The target was limonene-1,2-epoxide hydrolase from Gammaproteobacteria.

Target sequence: MNHAAPCRVMYSCPAEKTPMTDASGLIVTDFLQSLPHGTECLDRYLSEDVEYWNVPLEPLHGRAAAKAFLAPFVNAPPGALKRMQILHSAYSSNCVFNERIETWSAGDVSVDLPVMGIFELRDKHIVSWRDYFDLATIKPVLDAITSR

Starting antibody Fv, with heavy (HC) and light (LC) chains each numbered sequentially: VH: QVQLQQSDAELVKPGASVKISCKASGYTSTRPVFHWVKQKPEQGLEWIGYIRLKNGGTKYNEKFKGKATLTADKSSSTAYMQLNSLTSEDSAVYFCKMSSGAYWGQGTTLTVSS VL: DIVMTQSQKFMSTSLGNRVSVTCKASQNVYNLLAWFQQKPGQSPKTLIYSASNRLSGVPDRFTGSGSGTDFTLTINNVQSEDLAEYFCQQYFDFPLTFGGGTKLEIK

A model of the two together, with the target as the first chain:
Amino acid sequence: MNHAAPCRVMYSCPAEKTPMTDASGLIVTDFLQSLPHGTECLDRYLSEDVEYWNVPLEPLHGRAAAKAFLAPFVNAPPGALKRMQILHSAYSSNCVFNERIETWSAGDVSVDLPVMGIFELRDKHIVSWRDYFDLATIKPVLDAITSR
Amino acid sequence: QVQLQQSDAELVKPGASVKISCKASGYTSTRPVFHWVKQKPEQGLEWIGYIRLKNGGTKYNEKFKGKATLTADKSSSTAYMQLNSLTSEDSAVYFCKMSSGAYWGQGTTLTVSS
Amino acid sequence: DIVMTQSQKFMSTSLGNRVSVTCKASQNVYNLLAWFQQKPGQSPKTLIYSASNRLSGVPDRFTGSGSGTDFTLTINNVQSEDLAEYFCQQYFDFPLTFGGGTKLEIK
Repeated sequence: MNHAAPCRVMYSCPAEKTPMTDASGLIVTDFLQSLPHGTECLDRYLSEDVEYWNVPLEPLHGRAAAKAFLAPFVNAPPGALKRMQILHSAYSSNCVFNERIETWSAGDVSVDLPVMGIFELRDKHIVSWRDYFDLATIKPVLDAITSR
Repeated sequence: QVQLQQSDAELVKPGASVKISCKASGYTSTRPVFHWVKQKPEQGLEWIGYIRLKNGGTKYNEKFKGKATLTADKSSSTAYMQLNSLTSEDSAVYFCKMSSGAYWGQGTTLTVSS
Repeated sequence: DIVMTQSQKFMSTSLGNRVSVTCKASQNVYNLLAWFQQKPGQSPKTLIYSASNRLSGVPDRFTGSGSGTDFTLTINNVQSEDLAEYFCQQYFDFPLTFGGGTKLEIK
């Protein structure tokens, strides 16, 4: 993976499917890699009407609700999401699937959270963001943030 | 502007069943989720469950499993709640709401009386 | 089930005053807390989500605060139209649960 033209701009032709897949995959990767730096990236990558669903919890509707939920965990100085490591990716139509490890820490507590994510895109924006993970694994970090 | 229009008040006898509707309009989400809430005077609010319009997926408060059945019709943007084996304890105002925003239906009053 | 407790059932205040409605969860709900307003004879309206985020159209005089187990809805410069009952609700764990409500009277 690379940047604006990790593929060379002039070398986009032989894989119409590849540029489509690469574009959606790159959008999701850019989003996930931006998230440790703050929730402002949600404005760039998520649609206003996005569904944000952490599957152990109720689905949240809207970019504003997603930002509000994430802000105390991601934006607090220092933010608790330290690293986003994408292990595998797959694509199907307008969907991006990934397996990743999220490194979360607050105070003396740190965890590596395995996550399976499903992202649906429309017009280069994420309209559905669904994460499967074990809530008990990340709970110690979440508790440490709220005790501050 | 989202609008949730619920069906009219119901007066029914014990043991009957009733089906309350909640029709949505003006929403922009492709994945609306409808919640149902029971309100009795002096007893507050109780969450019954939700249904996802897109695929009919549900989540129930265990207290209401067997009492309530949630369904939806995607083509008409309508959620339904059926209440079975009615008793006087089921007399209440029932609200639908979408998971996002400030939009609640106007409420449907159910009165179960002999 | 997570029990949400609003210890004051009734509160009375005068126009222009500041009032605080409290809500306590029986266990950590992080920031997954909403506040609703229900005026007499009306359906509830959502005021605040994620503990402190106002919905569009909600006046700035409504402020939500707190995290974890202790939450407060503060109404500054109380207006006559604020006569209502106020409920908190947690949405961290199923079943979703509401506080018992606090009725605000305006003298």

All structures were computer-generated, and the binding effects were predicted from those interfaces rather than measured.

## Mutant 1: LC Phe94Asn

Modelled in complex with the target, LC Phe94Asn seemed a weaker binder than the starting design, which remained the reference. The CDR-L3 phenylalanine had rested against target loop residues Leu57 and Glu58, whereas asparagine made only a backbone hydrogen bond to Glu58. HC contacts also shifted: Lys59 gained a salt bridge to target Glu58, while Tyr50 left target Pro59. The new polar contacts apparently did not repay the lost packing.

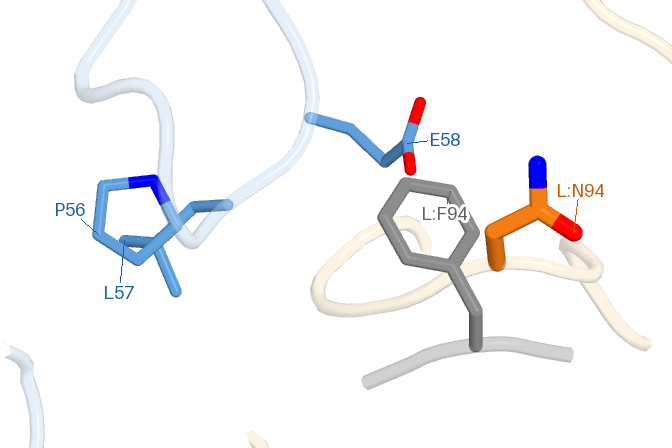
LC Phe94Asn beside target Pro56, Leu57 and Glu58, with the old side chain gray, the new one orange and target residues blue. Throughout, dashed lines are the polar contacts of just the one model drawn; the discussion ignores those that don't recur across predictions.

## Mutant 2: LC Tyr30Phe

Frankly, LC Tyr30Phe looked like a large step backward in predicted binding. The CDR-L1 tyrosine had packed against target helix residues Phe73, Leu142, Asp143 and Thr146, and hydrogen-bonded to Asp143. Phenylalanine kept the other contacts but lost Asp143 altogether. Since the edit removed only a hydroxyl, that group's bond to the carboxylate was probably important.

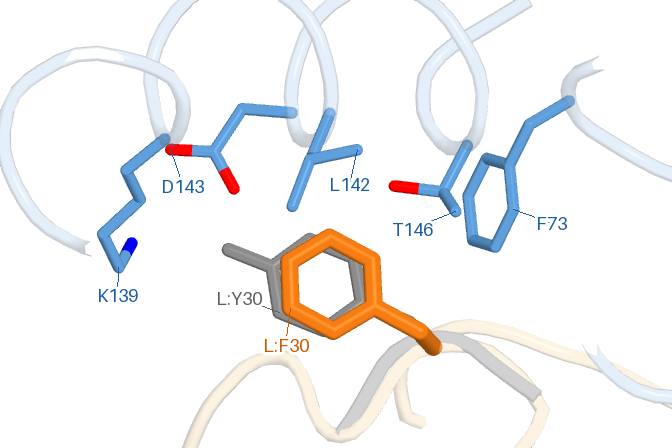
LC Tyr30Phe with target Phe73, Lys139, Leu142, Asp143 and Thr146.

## Mutant 3: HC Arg31Tyr

Following HC Arg31Tyr, the antibody was expected to bind more tightly, and this mutant became the reference. The CDR-H1 arginine had lain against target strand residues Glu51 and Ser128 and formed a salt bridge with Glu120. Tyrosine made no lasting contact with the target, so the contacts did not explain the gain.

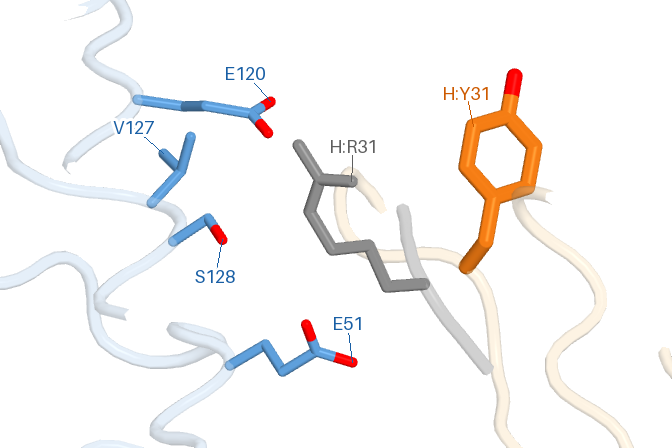
HC Arg31Tyr near target Glu51, Glu120, Val127 and Ser128.

## Mutant 4: LC Asn31Leu

LC Asn31Leu was computed to bind more weakly than the reference. The CDR-L1 asparagine had hydrogen-bonded to the backbone of target Ala68 and Phe69; leucine leaned on Pro72 and Phe73 instead. LC Tyr49 gained a hydrogen bond to the target Ala64 backbone, but LC Tyr91 and Phe92 lost their packing on target Leu60 and Leu57, respectively. Leucine's nonpolar contact may have been too modest to cover these losses.

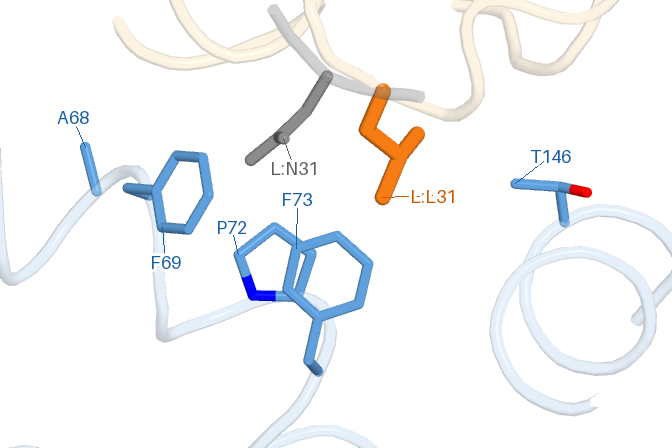
LC Asn31Leu with target Ala68, Phe69, Pro72, Phe73 and Thr146.

## Mutant 5: LC Leu32Asp

With LC Leu32Asp, the antibody was predicted to bind far less readily. The CDR-L1 leucine had sat against target Phe69. The mutant could not be placed reliably on the target, leaving its contacts unknown. Burying a carboxylate beside a phenyl ring would cost its hydration, a plausible reason for the drop.

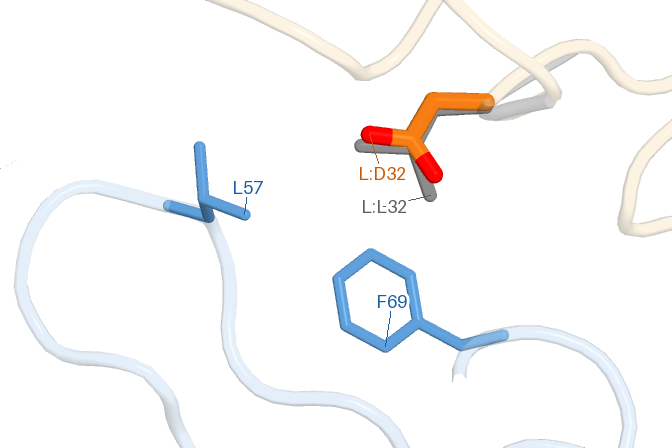
LC Leu32Asp, overlaid on the reference pose, with target Leu57 and Phe69.

## Mutant 6: LC Tyr30Phe

Per the model, LC Tyr30Phe, now made alongside HC Tyr31, probably lowered affinity sharply. In this reference, the tyrosine hydrogen-bonded to target Lys139 and Asp143 and packed against Leu142 and Asp143. Phenylalanine extended the packing to Phe73 and Thr146 but made neither bond, and LC Asn31 lost its bond to the target Phe69 backbone. Broader packing apparently could not replace the hydroxyl.

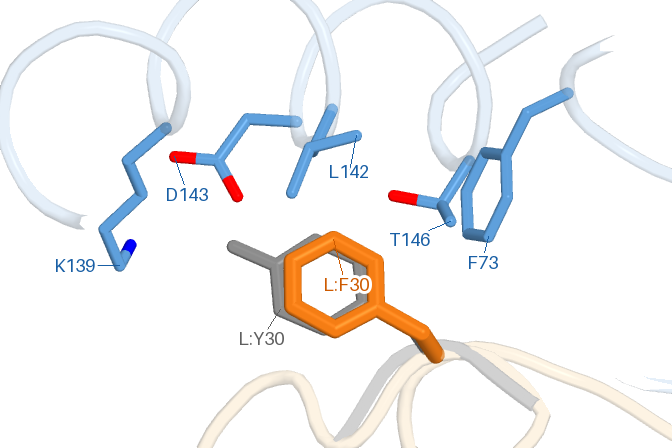
LC Tyr30Phe among target Phe73, Lys139, Leu142, Asp143 and Thr146.

## Mutant 7: LC Leu96His

The modelled LC Leu96His complex suggested a weaker binder than the reference. The CDR-L3 leucine had only grazed target Glu58, and histidine packed against it more fully. However, LC Tyr91 lost target Leu60, and LC Asn31 lost its bond to the target Phe69 backbone. The polar ring may have unsettled neighbouring contacts worth more than its own.

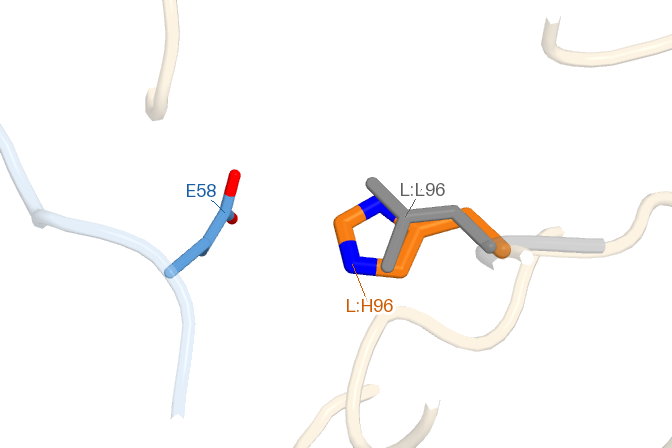
LC Leu96His next to target Glu58.

## Mutant 8: LC Phe94Leu

LC Phe94Leu looked like a major setback for predicted binding. Leucine kept the contact with target Glu58 but, like asparagine earlier, lost Leu57. HC Val33 and Ser99 picked up target His61, while HC His35 lost its hydrogen bond to target Glu58 and HC Tyr50 again left target Pro59. Hydrophobicity alone seemed insufficient; the phenyl ring's shape may have helped seat both chains on this loop.

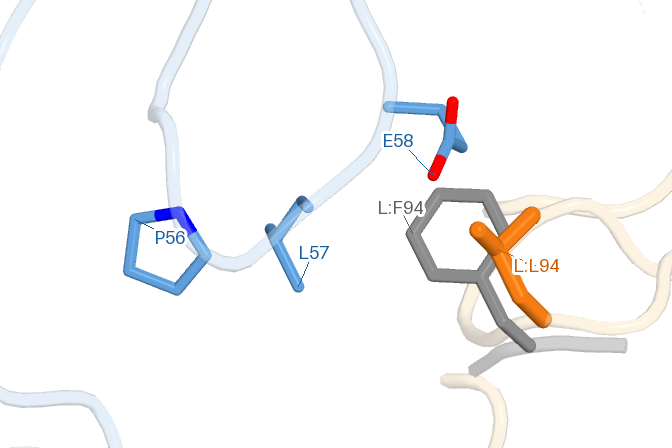
LC Phe94Leu beside target Pro56, Leu57 and Glu58.

## Mutant 9: LC Phe92Leu

After LC Phe92Leu, binding was expected to be looser than in the reference. This CDR-L3 phenylalanine had spanned target Leu57 in the loop and Leu135 in a helix. Leucine merely brushed Leu57 and lost Leu135, so it was probably too small to fill that nonpolar patch.

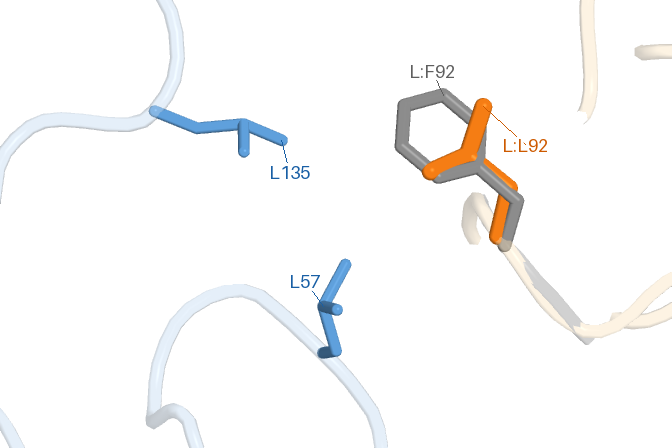
LC Phe92Leu with target Leu57 and Leu135.

## Mutant 10: HC Arg52Leu

HC Arg52Leu was computed to bind much more weakly than the reference. The CDR-H2 arginine had formed a salt bridge with target Glu51 and packed against Trp53, despite lying near the like-charged Arg130. Leucine kept only Trp53. HC Ser29 gained a hydrogen bond to target Glu51, and LC Asn31 lost its bond to the target Phe69 backbone. The salt bridge evidently outweighed any repulsion from Arg130.

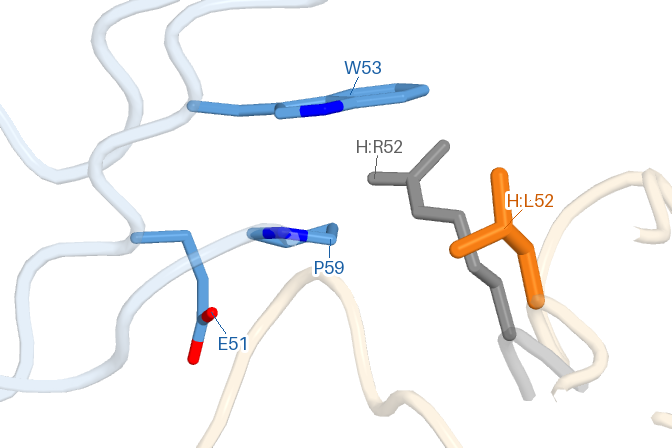
HC Arg52Leu near target Glu51, Trp53 and Pro59.

## Mutant 11: LC Asn28Lys

Carrying LC Asn28Lys, the antibody was predicted to bind about as readily as before, and the edit was not kept. The CDR-L1 asparagine had hydrogen-bonded to target Asp143. Lysine formed a salt bridge with that residue and a hydrogen bond to its backbone. The charge pair may have gained little over the neutral bond because water competes for both partners.

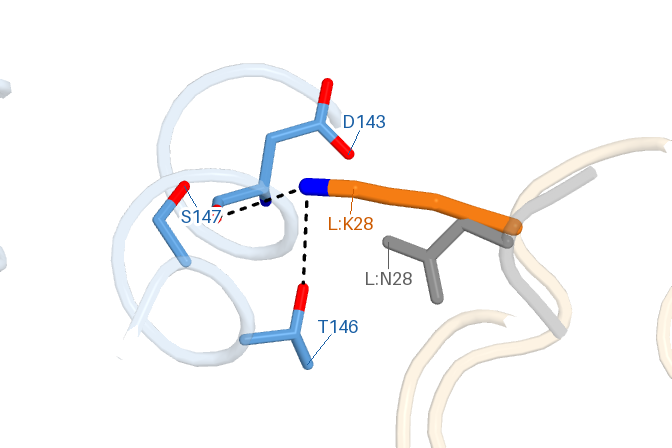
LC Asn28Lys with target Asp143, Thr146 and Ser147.

## Mutant 12: HC Arg52Ile

According to the model, HC Arg52Ile probably caused a steep fall in affinity. No dependable binding orientation emerged, so there were no new contacts to compare. Like leucine, isoleucine could not reproduce arginine's salt bridge with target Glu51, which supported the inference that this position needed its charge.

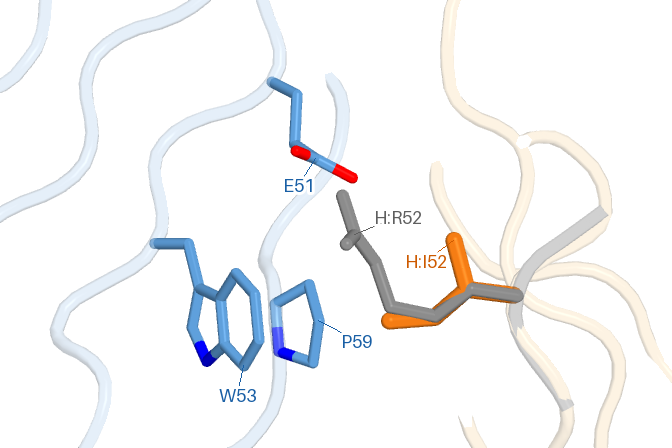
HC Arg52Ile, overlaid on the reference pose, with target Glu51, Trp53 and Pro59.

## Mutant 13: LC Asn31Phe

In its modelled complex, LC Asn31Phe appeared a stronger binder, and it joined HC Arg31Tyr in the new reference. Phenylalanine gave up asparagine's hydrogen bonds to the backbone of target Ala68 and Phe69 and packed against Pro72, Phe73 and Thr146, while LC Tyr49 lost target Ala65. Leucine had not reached Thr146 and had cost CDR-L3 contacts that survived here. The larger, flatter ring probably fitted well enough to repay the lost bonds.

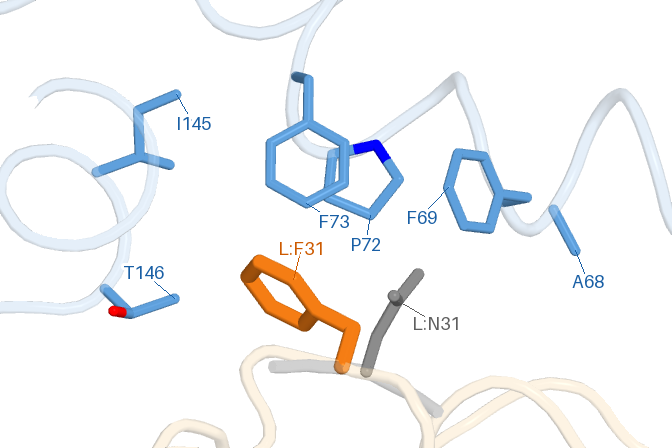
LC Asn31Phe with target Ala68, Phe69, Pro72, Phe73, Ile145 and Thr146.

## Mutant 14: LC Tyr30Arg

In the predictions, LC Tyr30Arg looked like a long step back from the reference. Arginine kept tyrosine's packing against target Leu142 and Thr146 but traded its packing and hydrogen bond at Asp143 for a salt bridge. LC Tyr49 also gained contact with target Ala64 and Ala65. Together with the phenylalanine mutants, this suggested that the site needed both a rigid ring and a hydroxyl.

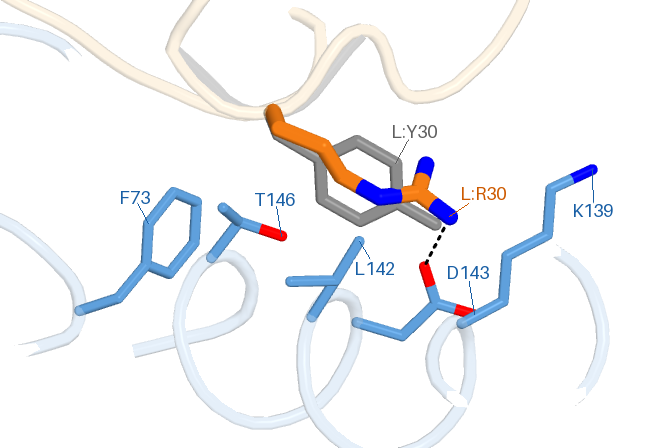
LC Tyr30Arg with target Phe73, Lys139, Leu142, Asp143 and Thr146.

## Mutant 15: LC Asn53Tyr

Following LC Asn53Tyr, the antibody was expected to bind about as tightly as the reference, so the edit was dropped. At this CDR-L2 position, both side chains rested on target Ala68. LC Phe31 gained target Ile145 and LC Ser50 bonded to the target Ala68 backbone, while HC Thr30 lost its hydrogen bond to target Asp49. The larger ring found no new partner, and the other changes may have cancelled out.

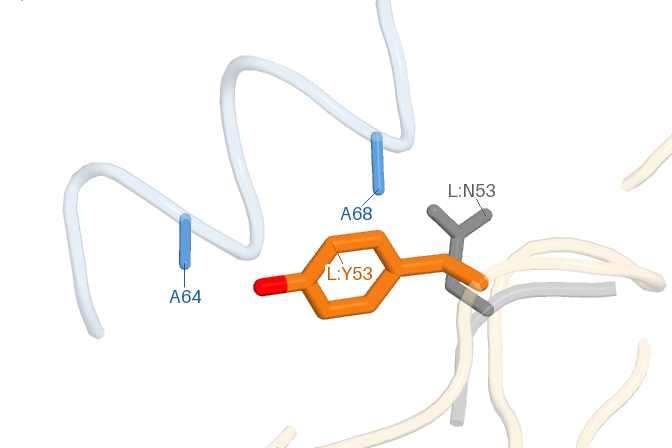
LC Asn53Tyr near target Ala64 and Ala68.

## Final design and lessons

The best design was HC Arg31Tyr/LC Asn31Phe, which had a confidently modelled interface and was predicted to bind better than the start.

Final sequence: VH: QVQLQQSDAELVKPGASVKISCKASGYTSTYPVFHWVKQKPEQGLEWIGYIRLKNGGTKYNEKFKGKATLTADKSSSTAYMQLNSLTSEDSAVYFCKMSSGAYWGQGTTLTVSS VL: DIVMTQSQKFMSTSLGNRVSVTCKASQNVYFLLAWFQQKPGQSPKTLIYSASNRLSGVPDRFTGSGSGTDFTLTINNVQSEDLAEYFCQQYFDFPLTFGGGTKLEIK

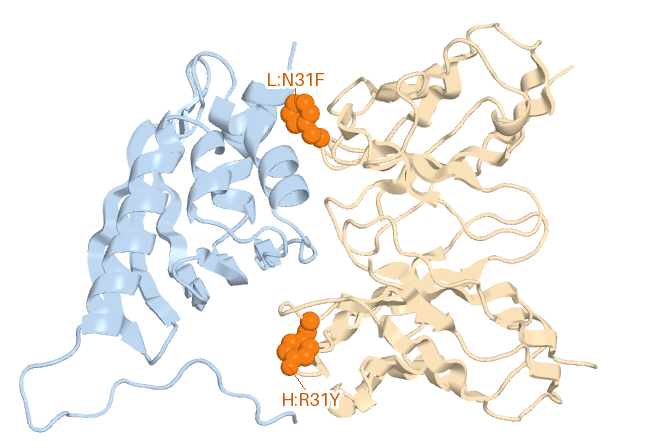
The whole final complex, with the target pale blue, the binder pale orange and side chains that differ from the start as orange spheres.

Against the target's helices, the predictions favored tyrosine at LC 30, whose ring met Leu142 and Thr146 while its hydroxyl could engage Asp143. They preferred phenylalanine to asparagine or leucine at LC 31, facing target Pro72, Phe73 and Thr146, and leucine to aspartate at LC 32, facing target Phe69.

Along target loop Leu57 to His61, they favored phenylalanine at LC 92 and LC 94, and leucine over histidine at LC 96. HC His35 and Ser99 supplied hydrogen bonds to target Glu58 in the final model, though neither was edited. On the target's strands, they favored HC Arg52 paired with Glu51. Tyrosine was preferred to arginine at HC 31 for reasons left unclear, while LC 28 and LC 53 each tolerated an edit without benefit.

Overall, the predictions argued against shrinking the CDR-L3 rings, removing the LC Tyr30 hydroxyl, putting an acid against target Phe69, or making HC 52 aliphatic. A new salt bridge was never enough to improve predicted binding; the models favored keeping the key polar anchors and fitting aromatic rings to the target's nonpolar patches.